Nanobody replacements against a PadR-domain transcription regulator

The surface covered by this nanobody centred on a largely nonpolar helical face of the target, with charged side chains at its edges. It extended onto nearby strands and a lysine-rich N-terminal loop. The target was a transcription regulator PadR N-terminal domain-containing protein from Erysipelotrichaceae, and the binder was a VHH of 119 residues. Every structure and binding outcome described here came from computation rather than experiment.

Target sequence: MPKKDHSKKNAFFKLELLVLSALRRQDYYGYEISGIIREHTHGMFDIKDGVLYPLLYRLEQSGYISSFTRTVRNRKRVYYHLESKGISYLDQLIVEYQSRISIIDEFIQWSKQGIEADQPK

Starting nanobody: EVQLLESGGGEVQPGGSLRLSCAASGFTVGTSTMSWYRQAPGKQREWVSVIFPDGRTFYAESVKGRFTISRDNAKNTLYLQMSSLRAEDTAVYYCAKVEEYDDYYFFYWGQGTLVTVKP

In silico complex, binder last:
């Protein structure tokens, strides 16, 4: 039996939220995407290339992004572009994330209910 | 049952070449995302290359231009042609089948094959 291993996607939000957000800023080649995410999340999210490229492939097959080749200093690089369908998907991901945060905040507020009311003033 | 059997590792001089093979069973290589990884002693397993069902290939910067991933769909076999080998390429090389689910990526690994680049 081959050994199983897996890289868990963030259960709180999908990793493509970060990738599509980066591509909303501009087109990037694949290496740049992981670096942008790592930098702007202060190292909290470091998407390894072995996970990033399959993710980019799926997003392209779904029509959310497209790819094109550009030559930079005699090296061919594959760049990615966020398509209109991908913008719509990203907006949906953002709404889902914001809704989840709001629900958790409500639960936290419920959990604090009564603590301050029980204390004399 | 997914099975992956790597072979072709060995000792080689700097600048030399090797071809690694990965015989697969229980699935079709030609319609799968297939990858090579490597692990040097004391280091984390690192990605080397990937080939997608549509035939596109990508490489880690450290091996780009020196390594070529390929497949033979009739033999259900994945290959890694390595050339211009360097001491830092010394590692156990693993073949991987990559599956994506909504929540995570599954990797099916082979047993690995050792590549040693001698000074």
């Amino acid at each position: 039996m081959p050994k199983k291993d897996h890289s868990k996607k963030n259960a709180f939000f999908k990793l493509e939220l970060l990738v599509l957000s980066a591509l909303r800023r501009q087109d990037y080649y694949g290496y740049e995407i992981s670096g942008i995410i790592r930098e702007h999340t202060h190292g909290m999210f470091d998407i390894k290339d072995g996970v990033l490229y399959p993710l980019l492939y799926r997003l392209e097959q779904s029509g959310y992004i497209s790819s094109f080749t550009r030559t930079v200093r005699n090296r061919k690089r594959v760049y990615y572009h966020l398509e209109s369908k991908g913008i719509s998907y990203l907006d949906q991901l953002i709404v889902e994330y914001q809704s989840r945060i709001s629900i958790i905040d409500e639960f936290i507020q419920w959990s604090k209910q009564g603590i301050e009311a029980d204390q004399p003033k | 049952e997914v099975q992956l059997l790597e072979s072709g590792g060995g000792e080689v001089q700097p600048g030399g070449s090797l071809r690694l093979s990965c015989a697969a069973s229980g699935f079709t290589v030609g319609t799968s995302t297939m990858s090579w990884y490597r692990q040097a002693p004391g280091k984390q397993r690192e990605w080397v290359s990937v080939i997608f069902p549509d035939g596109r290939t990508f490489y880690a910067e450290s091996v780009k231009g020196r390594f070529t991933i390929s497949r033979d769909n009739a033999k259900n076999t994945l290959y890694l042609q390595m050339s211009s080998l360097r001491a830092e390429d010394t590692a156990v090389y693993y073949c991987a089948k990559v599956e994506e689910y909504d929540d995570y990526y599954f990797f099916y690994w082979g047993q690995g094959t050792l590549v040693t680049v001698k000074p």

Residues were numbered sequentially along each chain, without an antibody numbering scheme. Each trial made one replacement in the binder and was compared with the running best, initially the starting design.

Trial 1 concerned Phe106Tyr in CDR3: this variant was predicted to bind worse. Phe106 had rested against Lys4 and His6 in the target's N-terminal loop. Tyrosine added only a hydroxyl to the ring, but the variant could not be placed reliably on the target, so there were no new contacts to explain the decline. Phenylalanine was kept.

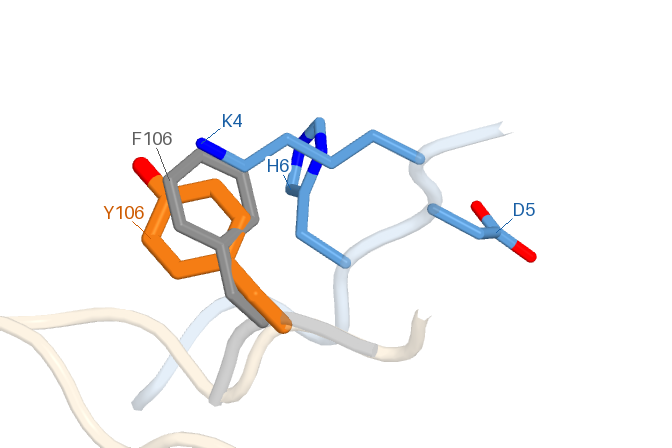
Phe106Tyr, with the old side chain in gray, the new one in orange and target Lys4, Asp5 and His6 in blue. The close-ups each come from a single predicted structure, whose polar contacts are dashed; some don't hold up in repeat predictions, and the text doesn't count them.

With Val98Thr swapped into CDR3 in trial 2, the nanobody ended up a weaker predicted binder. Val98 had packed against Pro54 on the target's helical face. Threonine has nearly the shape of valine but trades a methyl for a hydroxyl, which may have been a poor match for the nonpolar proline ring. The modelled complex was too uncertain to confirm this, and the starting design stayed.

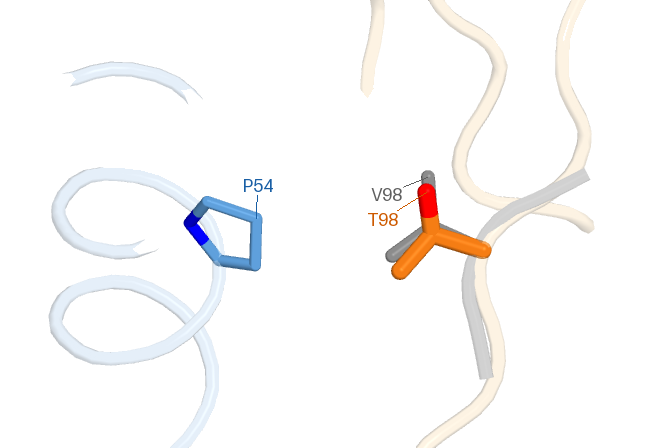
Val98Thr beside target Pro54.

Trial 3 introduced Tyr104Lys in CDR3; relative to the running best, predicted binding improved. The tyrosine had lain against target His6 and Lys8, whereas the lysine lay against target Lys9. That put like charges close together, which is normally unfavorable, so the contacts did not explain the gain. One possibility was that a flexible side chain in place of a bulky ring let CDR3 settle differently. Tyr104Lys was carried forward.

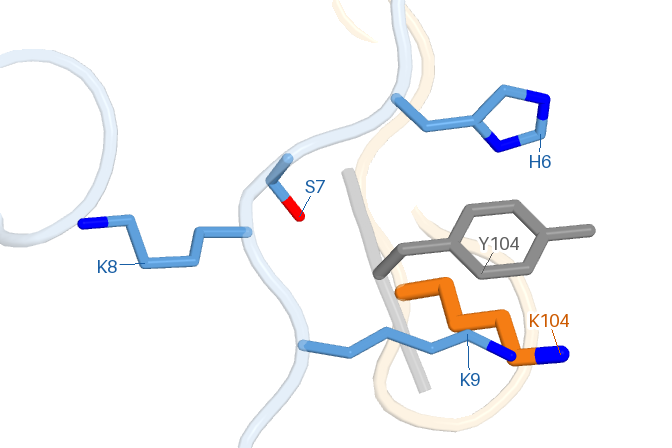
Tyr104Lys with target His6, Ser7, Lys8 and Lys9.

As for Asp103Glu, made in CDR3 in trial 4, the variant was predicted to bind about as well as the running best. Asp103 had packed against target Lys14. The longer glutamate kept that contact and formed a salt bridge with the lysine, but also came near the negative charge of target Glu16. Elsewhere, binder Lys104 was no longer close to the charge of target Lys9, and binder Tyr105 lost its backbone hydrogen bond to target Ser7. Gains and losses may have cancelled, and aspartate was retained.

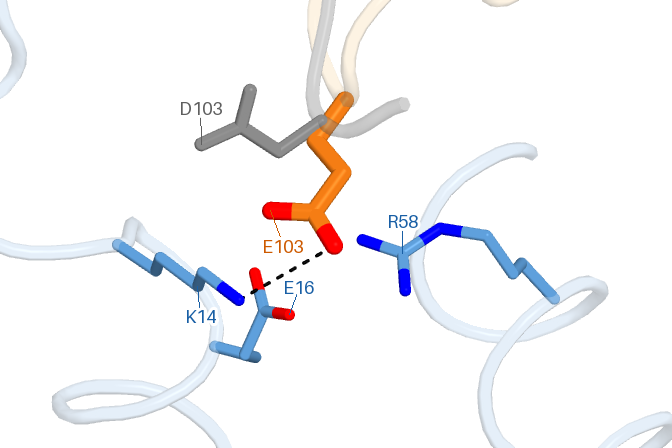
Asp103Glu with target Lys14, Glu16 and Arg58.

Trial 5 swapped Val98Thr into the design that now carried Lys104, and predicted binding ended up far weaker. In this background Val98 had only grazed target Pro54, and the threonine variant had no dependable placement on the target. So slight a contact did not account for so large a drop; valine may also have helped to support the base of CDR3. The replacement was discarded.

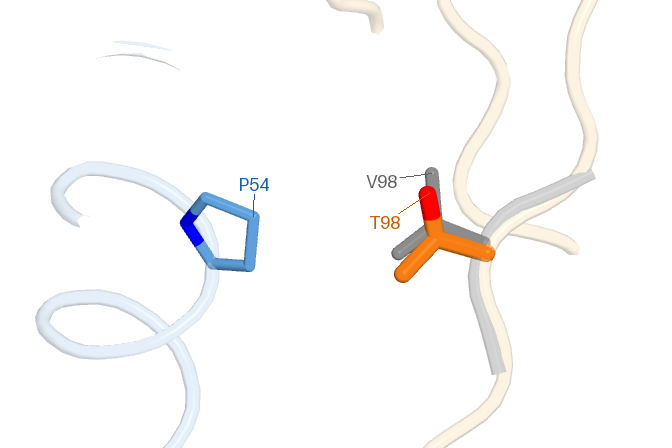
Val98Thr and target Pro54 in close-up.

The replacement in trial 6 was Phe52Leu in CDR2; against the running best, computed binding improved. Phe52 had contacted target Tyr53, Pro54 and Tyr57, while the smaller leucine touched only Tyr57. Other binder residues took up the vacated surface, with Thr33 meeting target Pro54 and Val50 meeting target Tyr53. Binder Asp103 also gained a salt bridge to target Arg58, although binder Glu61 lost its contact with target Tyr31. A smaller, still nonpolar side chain apparently let its neighbours seat more closely on the helix. Phe52Leu joined Tyr104Lys in the running best.

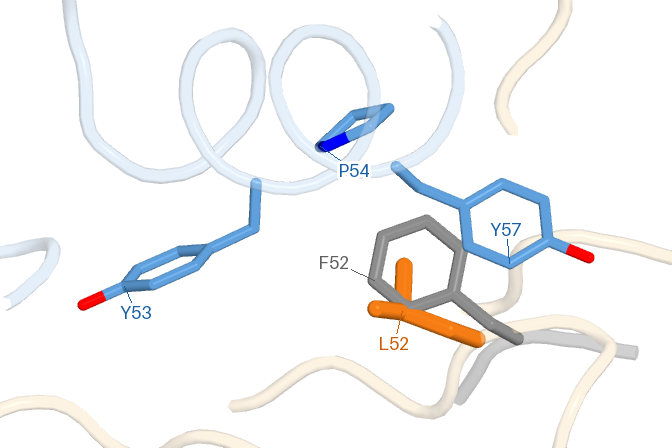
Phe52Leu with target Tyr53, Pro54 and Tyr57.

Trial 7 concerned Val98Thr on the Phe52Leu+Tyr104Lys design: this variant was predicted to bind worse. Valine had brushed target Gly50 and Pro54, and threonine packed against Pro54. Binder Leu52 gained contact with target Tyr53 and binder Phe107 with target Gly50, but binder Trp47 lost touch with that glycine, and the salt bridge from binder Asp103 to target Arg58 disappeared. Those losses, or the cost of placing a hydroxyl against a nonpolar surface, may have outweighed the added packing. Valine stayed.

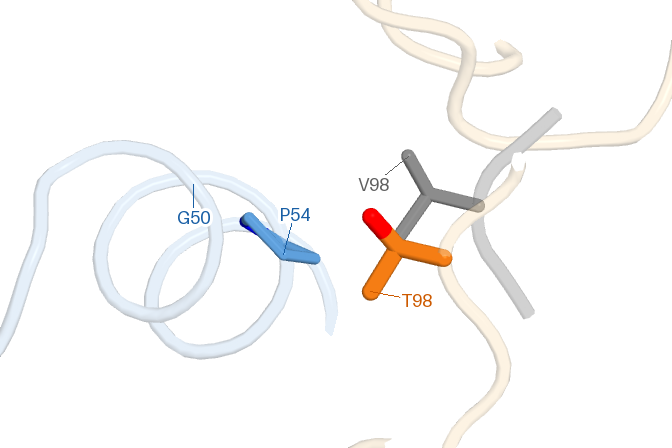
Val98Thr with target Gly50 and Pro54.

With Asp54Asn swapped into CDR2 in trial 8, the nanobody came out a weaker binder in the model. Both side chains lay against target Tyr57, and binder Arg56 gained a contact with target Val78, so the contacts offered no clear cause. Asparagine is about the size of aspartate but neutral, which suggested that the carboxylate mattered, perhaps to the shape of the loop. Asp54 was kept.

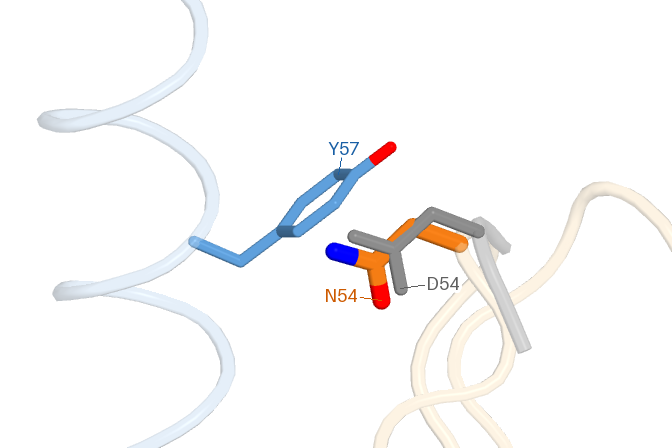
Asp54Asn beside target Tyr57.

Trial 9 introduced Tyr105Phe in CDR3; relative to the running best, predicted binding improved. Before and after, the ring sat against target Val51, Pro54 and Leu55. None of these side chains can hydrogen bond to a hydroxyl, so removing it probably lowered the cost of burying the ring while preserving its fit. The gain came even though binder Asp103 lost its salt bridge to target Arg58. The running best became Phe52Leu+Tyr104Lys+Tyr105Phe.

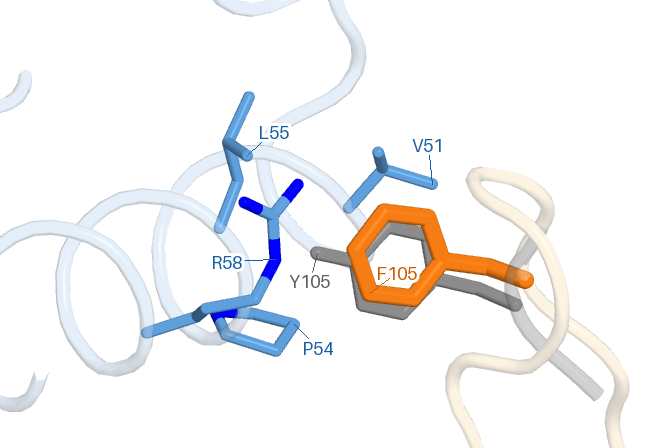
Tyr105Phe with target Val51, Pro54, Leu55 and Arg58.

As for Tyr108Ile, made at the end of CDR3 in trial 10, the variant was expected to bind about the same. The tyrosine had only skimmed target Pro2, and isoleucine made no lasting contact with the target, while binder Val98 settled more firmly against target Pro54. This peripheral ring seemed to contribute little. The replacement was not adopted.

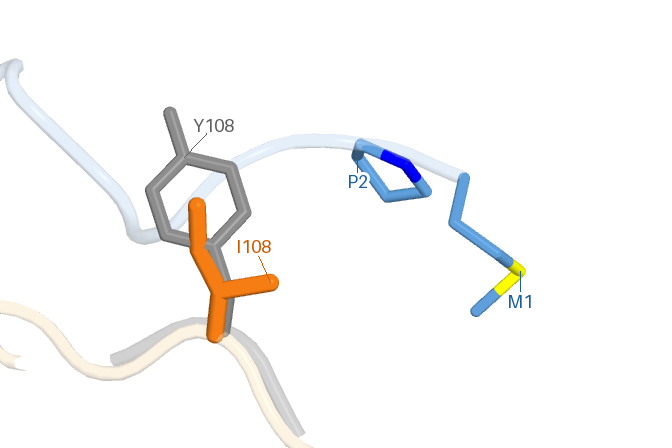
Tyr108Ile with target Met1 and Pro2.

Trial 11 swapped Phe58Tyr into CDR2, and the nanobody ended up with weaker predicted binding. Phe58 had packed against target Tyr53 and Val78, where the helix met a strand. Tyrosine preserved that packing and added a hydrogen bond to target Tyr80. A hydroxyl must give up bonds to water on entering an interface, and the new bond may not have repaid that cost. Phenylalanine remained.

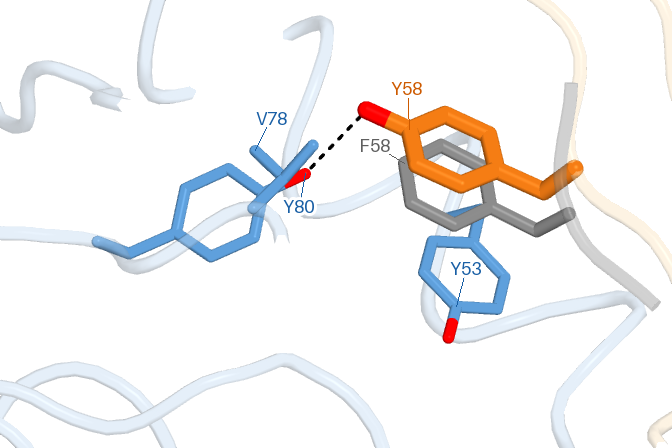
Phe58Tyr with target Tyr53, Val78 and Tyr80.

The replacement in trial 12 was Asp103Asn in CDR3; against the running best, computed binding was essentially unchanged. Aspartate had packed against target Lys14 and formed a salt bridge with it, while sitting near the like charge of target Glu16. Asparagine kept the packing, gave up the salt bridge and hydrogen bonded to that glutamate. Losing an attraction and relieving a repulsion appeared to be an even trade, and Asp103 stayed.

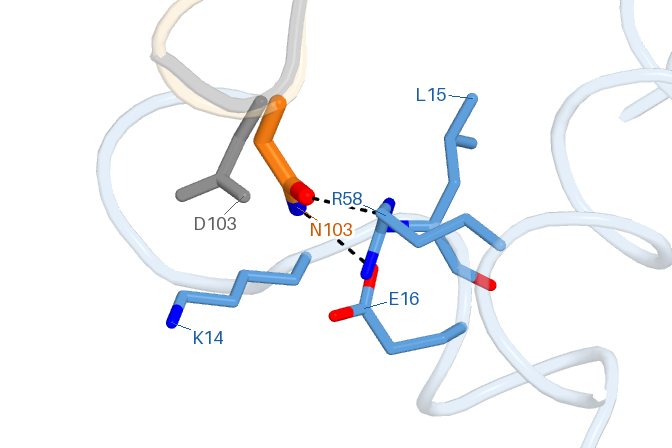
Asp103Asn with target Lys14, Leu15, Glu16 and Arg58.

Trial 13 concerned Asp54Tyr in CDR2: this variant was predicted to bind far worse. Tyrosine lay against target Tyr57, as aspartate had. Binder Phe107 and Trp109 gained contact with target Asp5, and binder Asp103 was no longer near the charge of target Glu16. None of this explained a large loss. Together with the asparagine result, it suggested that the position favored a small, negatively charged side chain, with bulk perhaps adding a further penalty. The running best was left as it was.

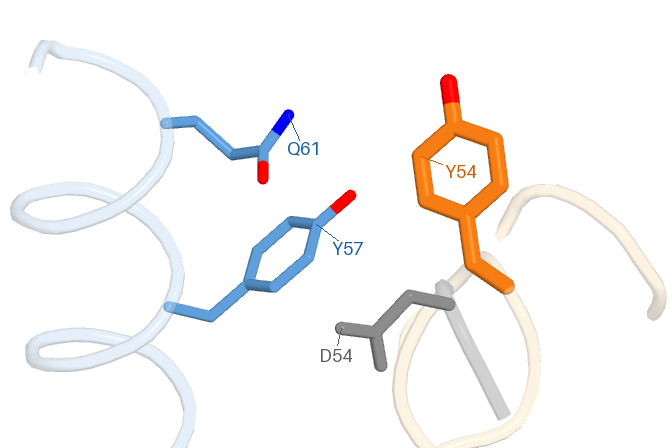
Asp54Tyr with target Tyr57 and Gln61.

With Tyr59Thr swapped into CDR2 in trial 14, the nanobody was predicted to bind much like the running best. Neither side chain held a steady contact with the target, unlike the neighbouring binder residue Phe58. That was probably why a considerable change in size made so little difference. Tyrosine was retained.

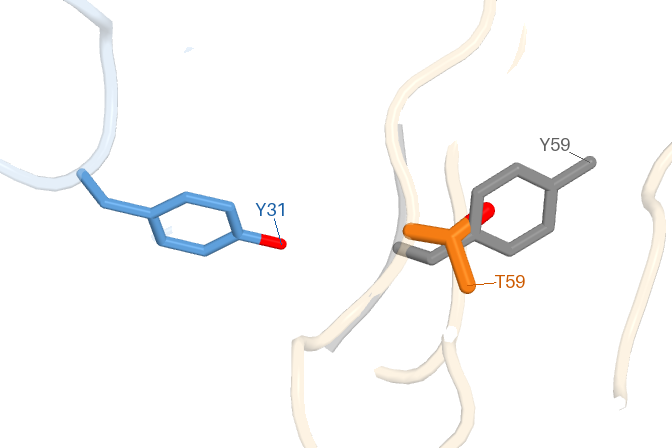
Tyr59Thr with target Tyr31.

Trial 15 introduced Asp103Val in CDR3; relative to the running best, predicted binding deteriorated. Valine packed against target Ala11 and Lys14, and removed both the salt bridge to that lysine and the repulsion from target Glu16. Asparagine had given up the same salt bridge without harm, but had made a hydrogen bond instead. The likely shortcoming of valine was that it offered no polar partner to either charged neighbour. It was not carried forward.

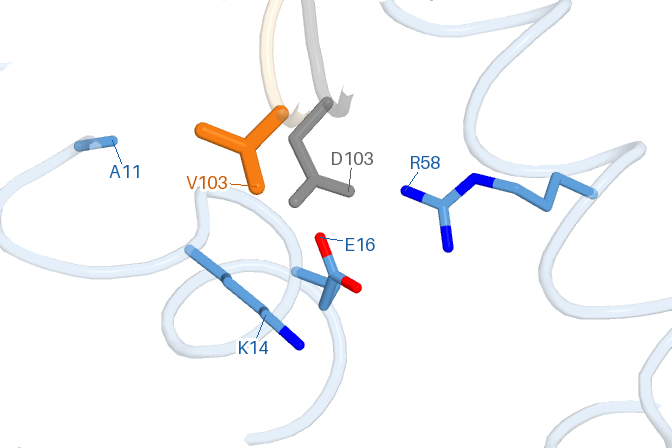
Asp103Val with target Ala11, Lys14, Glu16 and Arg58.

As for Val98Leu, made in CDR3 in trial 16, the variant was predicted to bind worse. Valine had made only glancing contact with target Gly50 and Pro54, and the longer leucine packed against Pro54. Since leucine is nonpolar, polarity alone could not explain the results at this position. The site seemed to favor both the compact shape of valine and its nonpolar character, and threonine and leucine each supplied only one. Val98 was kept.

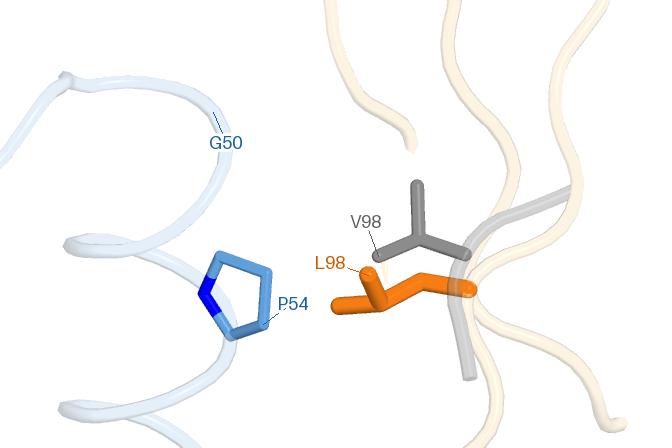
Val98Leu with target Gly50 and Pro54.

The best design overall was Phe52Leu+Tyr104Lys+Tyr105Phe. It was predicted to bind far better than the starting nanobody, and its interface was modelled with moderate confidence.

Final nanobody: EVQLLESGGGEVQPGGSLRLSCAASGFTVGTSTMSWYRQAPGKQREWVSVILPDGRTFYAESVKGRFTISRDNAKNTLYLQMSSLRAEDTAVYYCAKVEEYDDKFFFYWGQGTLVTVKP

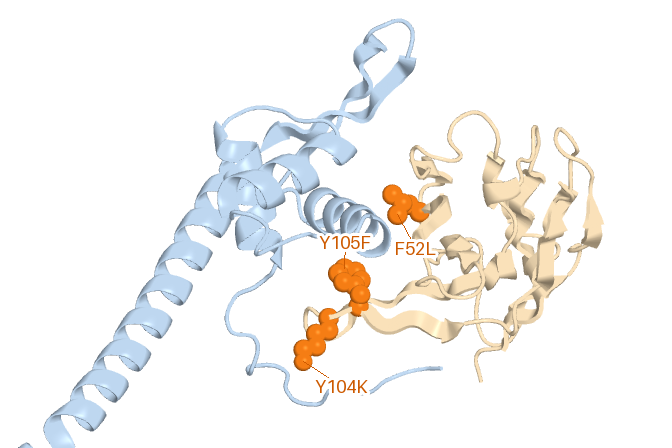
The whole final complex, with the target in pale blue, the binder in pale orange and the side chains that differ from the start as orange spheres.

The predictions favored a binder that covered the target's helical face with nonpolar side chains of suitable size. Binder Phe105 covered target Val51, Pro54 and Leu55, and binder Phe58 spanned target Tyr53 and Val78; at both positions phenylalanine did better than tyrosine. At binder position 52, leucine against target Tyr57 did better than phenylalanine, with binder Thr33 and Val50 reaching the helix alongside it. The binder's framework Trp47 lay across target Asp49, Gly50 and Tyr53, though it was never varied.

Around that core, the favored design was polar. Binder Arg56 formed a salt bridge with target Glu60 and a hydrogen bond with target Ser67, and binder Glu100 paired with target Arg58, although neither position was tested. Binder position 103, near target Lys14 and Glu16, accepted aspartate, glutamate or asparagine. Lysine was preferred to tyrosine at binder position 104, despite having no steady target contact in the final model, while the replacements at 59 and 108 made little difference.

The predictions argued against adding ring hydroxyls at binder positions 58, 105 and 106, exchanging Val98 for threonine or leucine, exchanging Asp54 for asparagine or tyrosine, and putting valine at 103. Several of those replacements added contacts and still lowered predicted binding, so matching the size and polarity of each site appeared to matter more than touching more of the target.